# Antibody replacements against the prosolanapyrone synthase carrier domain

The target is the carrier domain of prosolanapyrone synthase from Alternaria solani. The site spans helices and loops, combining hydrophobic side chains with several acidic ones.

Target sequence: RTVALVTDAIVKTVAQMLFVDASGVDASRTVADYGVDSLIAAELRNWFNVAFGADVSMLEMLDTATSMKILANKIVDGA

Starting antibody Fv: VH: EVQLQQSGAELVKPGASVKLSCTASGFTFLGLVIHWVKQRPEQGLEWIGRILLYKGETKYDPKFQGKATITADTSSNAAYLQLSSLTSEDTAVYFCARLSYGRAYWGQGTLVTVSS VL: DIVLTQSPASLAVSLGQRATISCRASESLDDDSFANLHWYQQKPGQPPKLLIYRASKLASGIPTRFSGSGSRTDFTLTINPVEADDVATYYCQQADSEPHAFGGGTKLEIK

Predicted structure:
């Protein structure tokens, strides 16, 4: 439930950064699948900190095995 | 690096159809989104729509419904814009673009001229 | 659908002076603290070039003499100081909702 809310927030934020609506981003995919570069990743990392108090590393965020759902779980568990 | 290469200029007659291409190279991601933008001579930019290259899903500005059809071929990393029932109002440069925060990549544009 | 109104349609500015371009949205663009309002520069025969994203953030490789400000419905692009290379047409864009919209453009000239 809390994971679902965090997942939705991540999806909306990534979609905004990519100039698409939320339907254009699939939470079962990684941030890297959407071509998020280091500038966008840094902005997303800062947003995780501000929104959730989470400190997600650049390596975790760009990991090709870490879906947005998995990131959401890590944020909820680490909080 | 991402590059968008567009097909060459088109000279077409009213009532015909044309299909423009936009080939993406240098990208390393599956979630590529391609936008199409129209610019009439001496006029501004108009968003036509976009396609999620991986999924084939499209959205259009309502004013281009029935005029424009956006498709994709993932095997060639290409997006296509088909324009039907051409009139003089369709004479324009058509751009494809991959847009994101901090950086935007635009194709060079394809001029379509509709002339009798 | 959101309409963007740019003003002025054209302006002439002396080298070294400040240019100010306005973009007004028909609906508020920053319901969640971020305005998805972007600015592009376009020179004849070229595609648009991203200058400012999210109202005030400088795009990669863009000189700091370009800046953006504003919120909700009223947005401004400022060029200070204006240089000869800035002769171009400038467009605002909203990407807050689909369909996206562009402003009508502002042509900047050196007087």
């Amino acid at each position: 439930r809390t994971v679902a809310l965090v997942t939705d927030a991540i999806v909306k934020t990534v979609a905004q950064m990519l100039f698409v609506d939320a339907s254009g981003v699939d939470a079962s995919r990684t941030v890297a699948d959407y071509g998020v570069d280091s500038l966008i990743a840094a902005e997303l990392r800062n947003w995780f900190n501000v929104a959730f108090g989470a400190d997600v590393s650049m390596l975790e965020m760009l990991d090709t095995a870490t879906s947005m759902k998995i990131l959401a779980n890590k944020i909820v568990d680490g909080a | 690096e991402v590059q968008l290469q567009q097909s060459g200029a088109e000279l077409v007659k009213p009532g015909a159809s044309v299909k423009l291409s936009c080939t993406a190279s240098g990208f390393t991601f599956l979630g590529l989104v391609i936008h199409w933008v129209k610019q009439r001579p001496e006029q501004g930019l108009e968003w036509i729509g976009r396609i999620l290259l991986y999924k084939g899903e499209t959205k259009y500005d309502p004013k281009f419904q029935g005029k424009a059809t956006i498709t994709a071929d993932t095997s060639s990393n290409a997006a296509y814009l088909q324009l039907s029932s051409l009139t003089s109002e369709d004479t324009a440069v058509y751009f494809c673009a991959r847009l994101s925060y901090g950086r935007a990549y635009w194709g060079q544009g394809t001029l379509v001229t509709v002339s009798s | 659908d959101i309409v963007l109104t740019q003003s002025p349609a054209s302006l002439a500015v002396s080298l070294g002076q400040r240019a100010t371009i306005s973009c007004r949205a028909s609906e508020s663009l920053d319901d969640d603290s971020f305005a998805n309002l972007h600015w592009y520069q376009q020179k004849p025969g070229q595609p648009p070039k991203l200058l400012i994203y999210r109202a005030s953030k400088l795009a990669s490789g863009i000189p700091t003499r370009f800046s953006g400000s504003g919120s909700r419905t009223d947005f401004t692009l400022t060029i200070n100081p204006v240089e000869a290379d800035d002769v171009a047409t400038y467009y605002c864009q909203q990407a807050d909702s689909e369909p996206h919209a562009f402003g009508g453009g502002t042509k900047l000239e050196i007087k």

Numbering runs sequentially along each chain. Antibody residues carry VH or VL, and unprefixed residues belong to the target. Initially, VH H35, L99 and Y101 and VL H38, A95 and H100 surround the target's F19, while D21 and E43 form salt bridges with the antibody. All structures and binding changes here are computed predictions, not laboratory measurements. Each mutant is compared with its parent, the best design so far.

## VH F29M/L52I/L99R and VL H100F

VH F29M/L52I/L99R with VL H100F versus the parent: far weaker predicted binding. In the parent, VH F29 lies against Y34 and G35, VH L52 meets G24, and VH L99 and VL H100 flank F19. The mutant has no reliable pose. Arginine beside F19 may be costly, but its effect cannot be separated from the others.

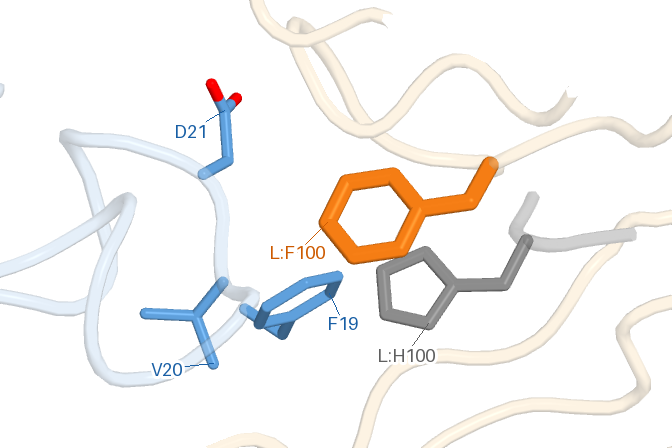
VL H100F near F19, V20 and D21, with the old side chain gray, the new one orange and target residues blue. Only one of the repeated predictions is pictured each time, with dashes for its possible hydrogen bonds; only those that persist from model to model count as bonds in the text.

## VL Q93R

The VL Q93R replacement sharply decreases predicted affinity. The parent's CDR-L3 glutamine only grazes F19, and the mutant cannot be placed with confidence. A longer, charged side chain may disturb the surroundings of that ring.

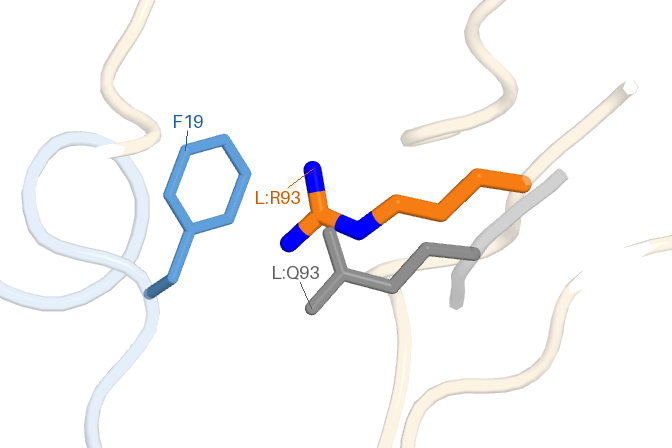
VL Q93R beside F19.

## VL N36D

With VL N36D, modelled binding comes out far weaker than the parent's. This CDR-L1 asparagine makes marginal contact with Q16, and no dependable mutant pose emerges. Because the size hardly changes, the added charge is the likelier cause.

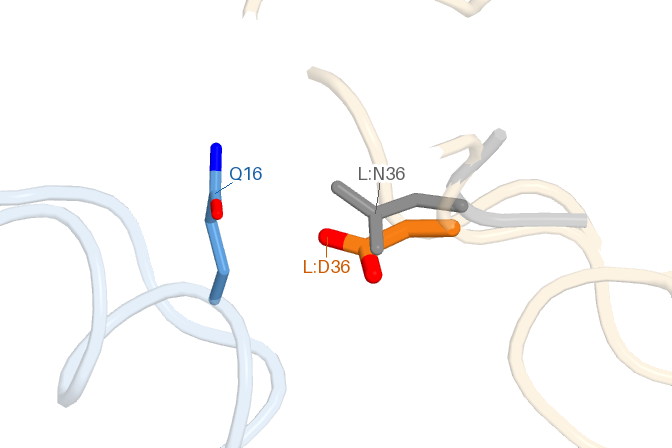
VL N36D near Q16, overlaid on the parent's pose.

## VH L52W

The VH L52W mutant's predicted grip is tighter than before. Leucine in this CDR-H2 position reaches only G24, whereas tryptophan spans V20, G24, V25 and Y34. VH T28 and VH L30 also gain packing.

The broader contact appears to outweigh the loss of the VH R50 salt bridge to D21 and of hydrogen bonds to the D33 and Y34 backbone. This mutant becomes the parent.

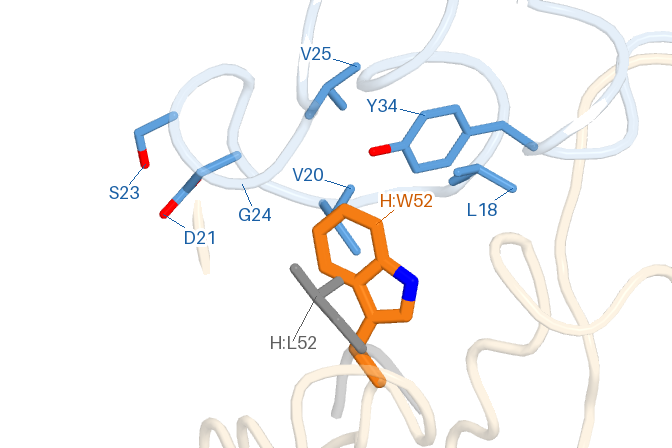
VH L52W among V20, G24, V25 and Y34.

## VH L30F

Computationally, the antibody carrying VH L30F binds comparably to the parent. Both side chains rest against R29, D33 and Y34, so the ring seems to add nothing useful. Leucine stays.

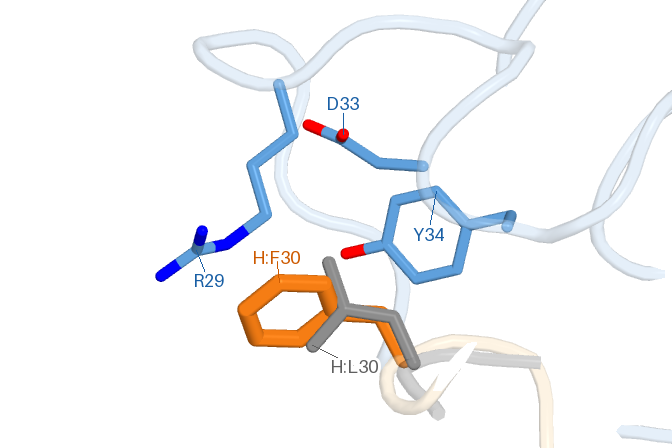
VH L30F with R29, D33 and Y34.

## VH Y54N/Y101E and VL H38D/K57D

VH Y54N/Y101E with VL H38D/K57D versus the parent: far weaker in prediction. In the parent, VH Y101 covers Q16, M17, F19 and I40, and VL H38 meets F19, while VH Y54 and VL K57 skim Y34 and E43 respectively. The mutant's placement is uncertain. Carboxylates plausibly suit this hydrophobic patch and its acidic neighbors poorly, though no single replacement can be blamed.

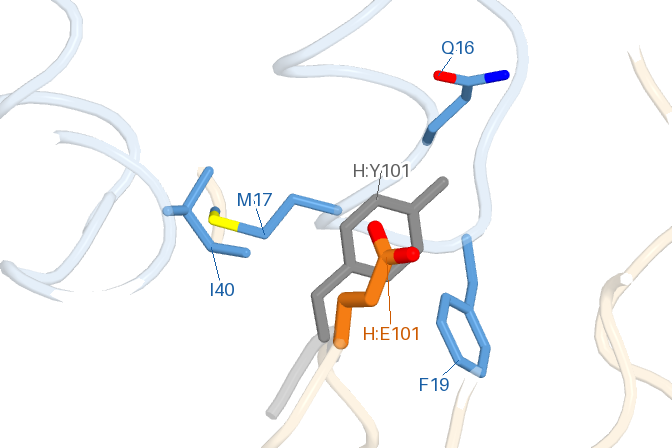
VH Y101E with Q16, M17, F19 and I40.

## VH L99D

Within CDR-H3, VH L99D greatly lowers predicted affinity. Leucine sits against F19, and the aspartate mutant yields no trustworthy complex. Stripping water from a charge beside that ring is probably expensive, which would also fit the earlier mutant containing VH L99R.

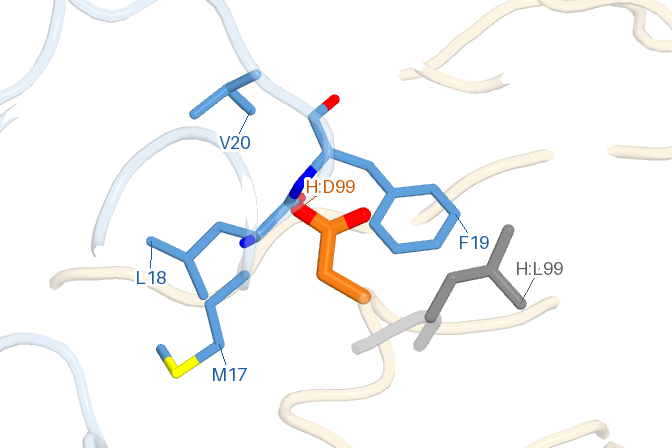
VH L99D overlaid on the parent's pose, near M17, L18, F19 and V20.

## VH V33I

With VH V33I, computed binding is far weaker than the parent's. Valine in CDR-H1 contacts V20, but the mutant's pose is unresolved. Crowding is possible, although the contacts do not explain so large an effect from one added carbon.

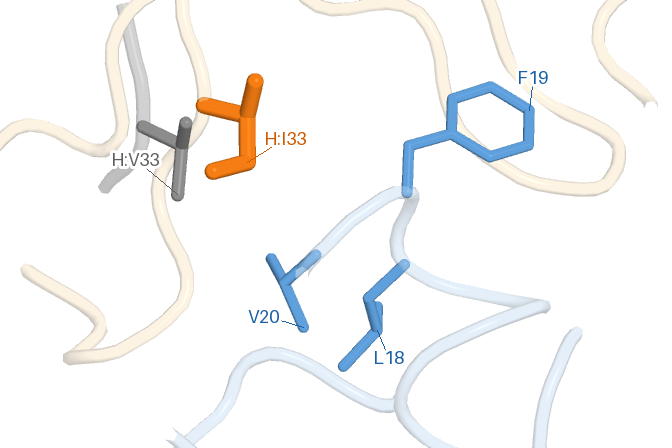
VH V33I beside L18, F19 and V20.

## VH V33M/R50I and VL Y53N/E98D

The mutant with VH V33M/R50I and VL Y53N/E98D has a much looser predicted hold. VH M33 keeps V20 and adds Y34, while VH position 50 remains peripheral. VL N53 loses the tyrosine's hydrogen bond and packing with E43, although VH Y101 picks up both. VL D98 no longer sits near the like-charged D21. Losing the tyrosine or enlarging VH V33 could contribute, but neither is isolated here.

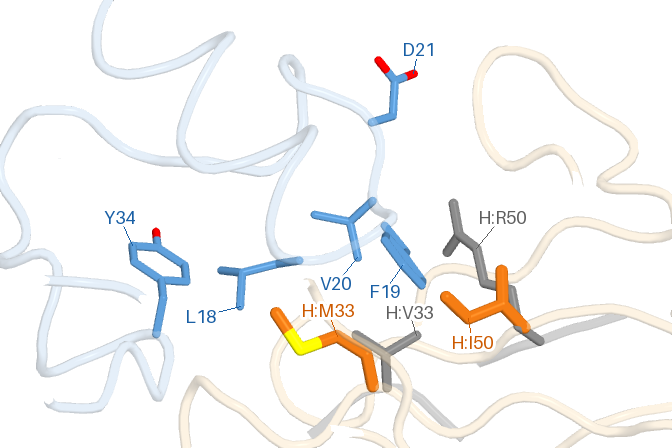
VH V33M/R50I with F19, V20, D21 and Y34.

## VH Y101L

In the computation, VH Y101L compares favorably with the parent. Leucine retains the packing against Q16, M17, F19 and I40 and restores the starting design's backbone hydrogen bond to M17. Elsewhere, VL E98 loses its unfavorable proximity to D21, and VL H100 loses a hydrogen bond to the F19 backbone.

The smaller hydrophobic side chain may let CDR-H3 settle closer while covering the same patch. This mutant becomes the parent.

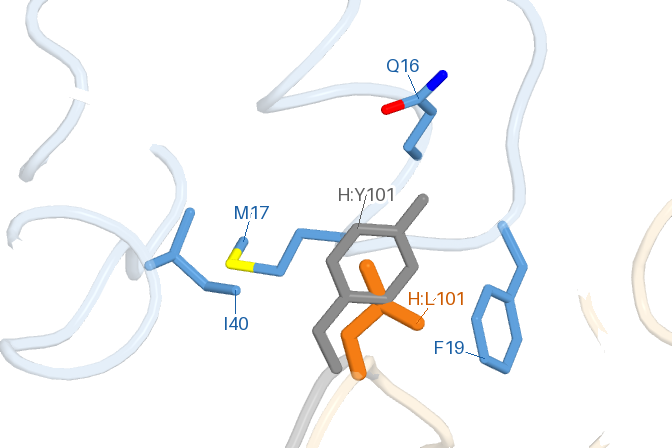
VH Y101L with Q16, M17, F19 and I40.

## VH S100T and VL S33Y/F34W/P99S

VH S100T with VL S33Y/F34W/P99S versus the parent: stronger predicted binding. VH T100 keeps the serine's contact with M17. VL W34 trades packing against Q16 for a glancing contact with E43, and VL positions 33 and 99 make no consistent contact before or after.

The benefit may be indirect. VH K59 gains a salt bridge to D21, VH R103 meets D37 and VL S97 meets V20, while VH V33 loses packing with V20, as do VH L99 and VL H38 with F19. All four replacements carry forward, with no individual credit possible.

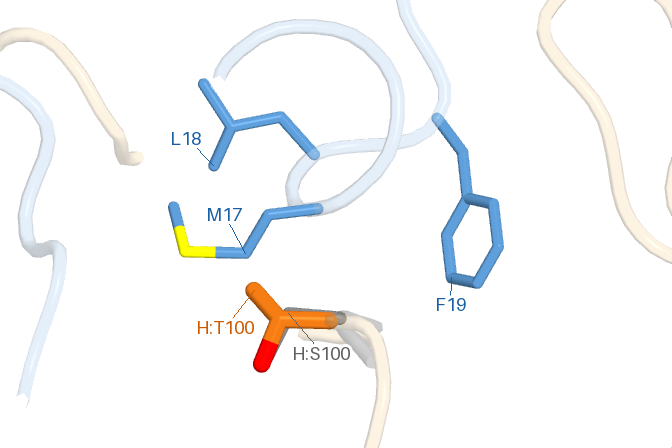
VH S100T beside M17, L18 and F19.

## VH F29S

The VH F29S replacement leaves predicted affinity essentially unchanged. The phenylalanine has no stable target contact in this parent. Serine meets Y34 and VH L30 gains a backbone hydrogen bond to D33, but VH T28 loses its hold on G35. These shifts seem to cancel, and the parent stays.

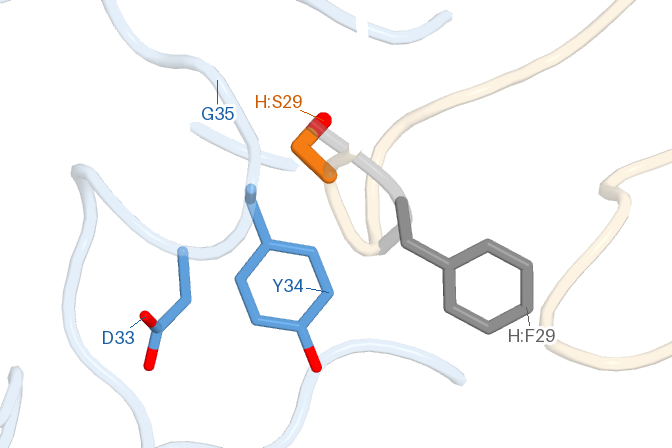
VH F29S near D33, Y34 and G35.

## VL D32G

With VL D32G, modelled binding comes out about equal to the parent's. Glycine gives up a salt bridge to K12, while VL R54 gains a hydrogen bond to Q16. The bridge may be worth little, or its loss may be offset. Aspartate is retained.

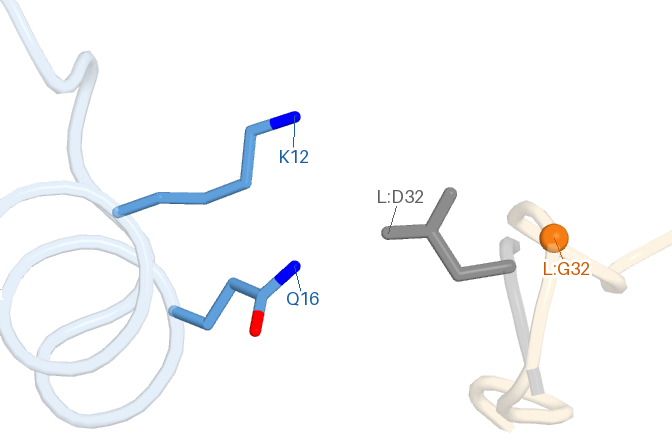
VL D32G with K12 and Q16.

## VL H100N

The VL H100N mutant's expected grip is neither tighter nor looser. Asparagine loses the histidine's contact with F19, but VH L99 returns to that ring and may compensate. The replacement is not kept.

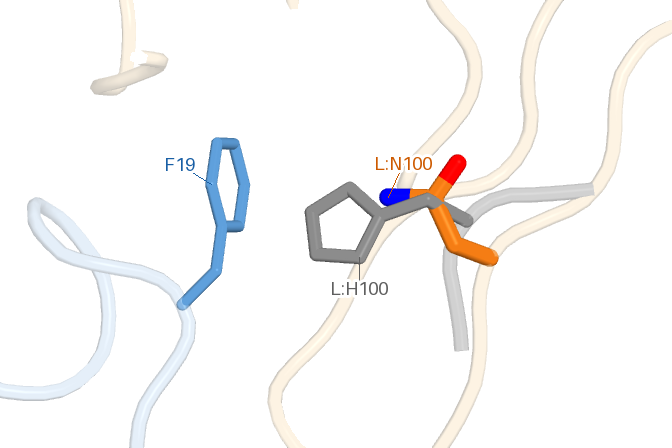
VL H100N beside F19.

## VH L101I and VL D31V/D96L/S97Q

Computationally, VH L101I with VL D31V/D96L/S97Q binds less well than the parent. VH I101 keeps M17, F19 and the backbone hydrogen bond but misses I40. VL Q97 loses the serine's packing with V20 and D21 and its hydrogen bond to D21. VL V31 still only brushes Q16, VL L96 loses a faint F19 contact, and the K12 salt bridge disappears. The I40 and D21 losses are plausible contributors.

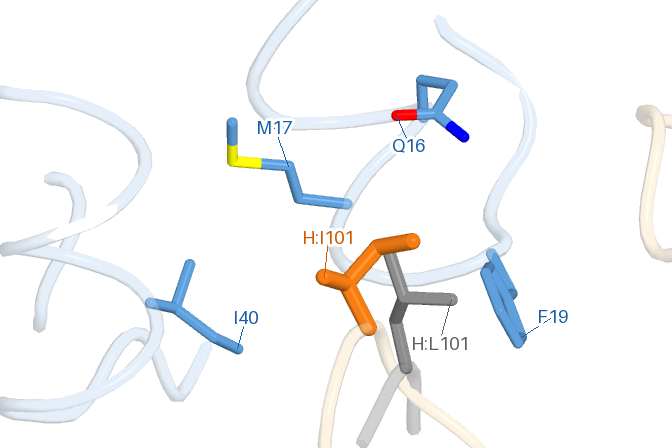
VH L101I with Q16, M17, F19 and I40.

## VH L30M/V33L/T100S/L101V

VH L30M/V33L/T100S/L101V versus the parent: weaker predicted binding. VH M30 keeps the same partners, VH L33 packs against V20, and VH S100 contacts L18 instead of M17. Like isoleucine, VH V101 misses I40, suggesting that beta-branched side chains fit this patch less well. Packing with D37 and the K12 salt bridge are also lost, so the cause remains open.

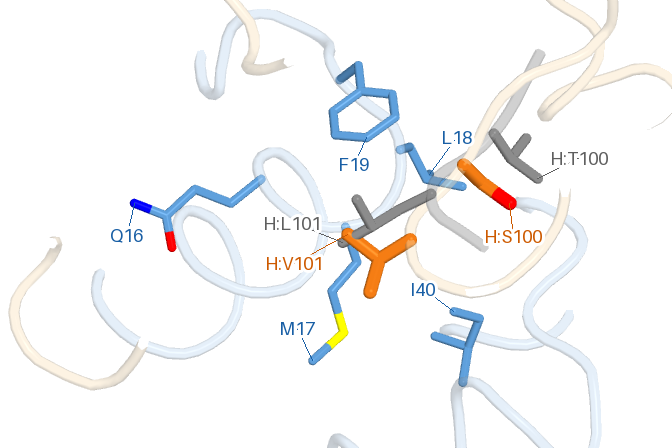
VH T100S/L101V with M17, L18, F19 and I40.

## VH K55R/T100D/L101F/G102T

Together, VH K55R/T100D/L101F/G102T greatly decrease predicted affinity. VH D100 gives up packing against M17 and places a charge beside hydrophobic residues. VH F101 keeps M17 and F19 but exchanges I40 for E43. VH R55 packs more fully against G24, while VH T102 skims I40 and E43 instead of L39. Contacts from VH T28 to G35 and VH R103 to D37 are lost. Added charge and bulk may jointly unsettle CDR-H3.

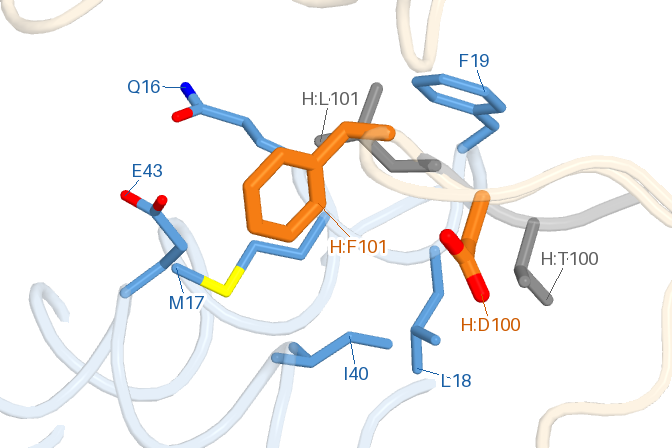
VH T100D/L101F with M17, F19, I40 and E43.

## The resulting design and the target's preferences

The best design carries VH L52W/S100T/Y101L and VL S33Y/F34W/P99S. Its predicted binding is far better than the starting antibody's, and its interface is modelled with confidence.

Final sequence: VH: EVQLQQSGAELVKPGASVKLSCTASGFTFLGLVIHWVKQRPEQGLEWIGRIWLYKGETKYDPKFQGKATITADTSSNAAYLQLSSLTSEDTAVYFCARLTLGRAYWGQGTLVTVSS VL: DIVLTQSPASLAVSLGQRATISCRASESLDDDYWANLHWYQQKPGQPPKLLIYRASKLASGIPTRFSGSGSRTDFTLTINPVEADDVATYYCQQADSESHAFGGGTKLEIK

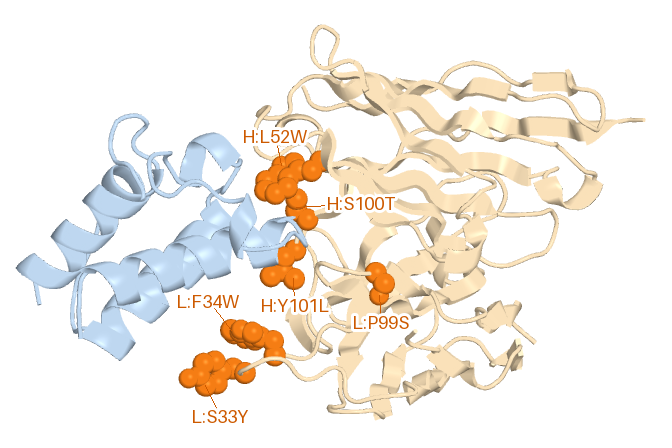
The final complex, with the target pale blue, the antibody pale orange and side chains that differ from the start as orange spheres.

The predictions favor a broad aromatic at VH 52, spanning V20, G24 and Y34, and leucine at VH 101, covering M17, F19 and I40 with a backbone hydrogen bond to M17. At VH 30, leucine or phenylalanine serves against R29, D33 and Y34. VH T100 supports M17, while VL A95 and VL H100 flank F19.

Around this core, the favored design pairs acidic target residues with basic or small polar partners: VH K59 and VL S97 with D21, VH R103 with D37, and VL R54 with E43. None is tested alone. By comparison, VH F29, VL D32 and VL H100 each tolerate a smaller replacement.

The predictions disfavor new charges near Q16, M17 and F19, most clearly at VH 99, VL 36 and VL 93. They also favor keeping valine at VH 33 and, on evidence from combined mutants only, avoiding beta-branched side chains or phenylalanine at VH 101.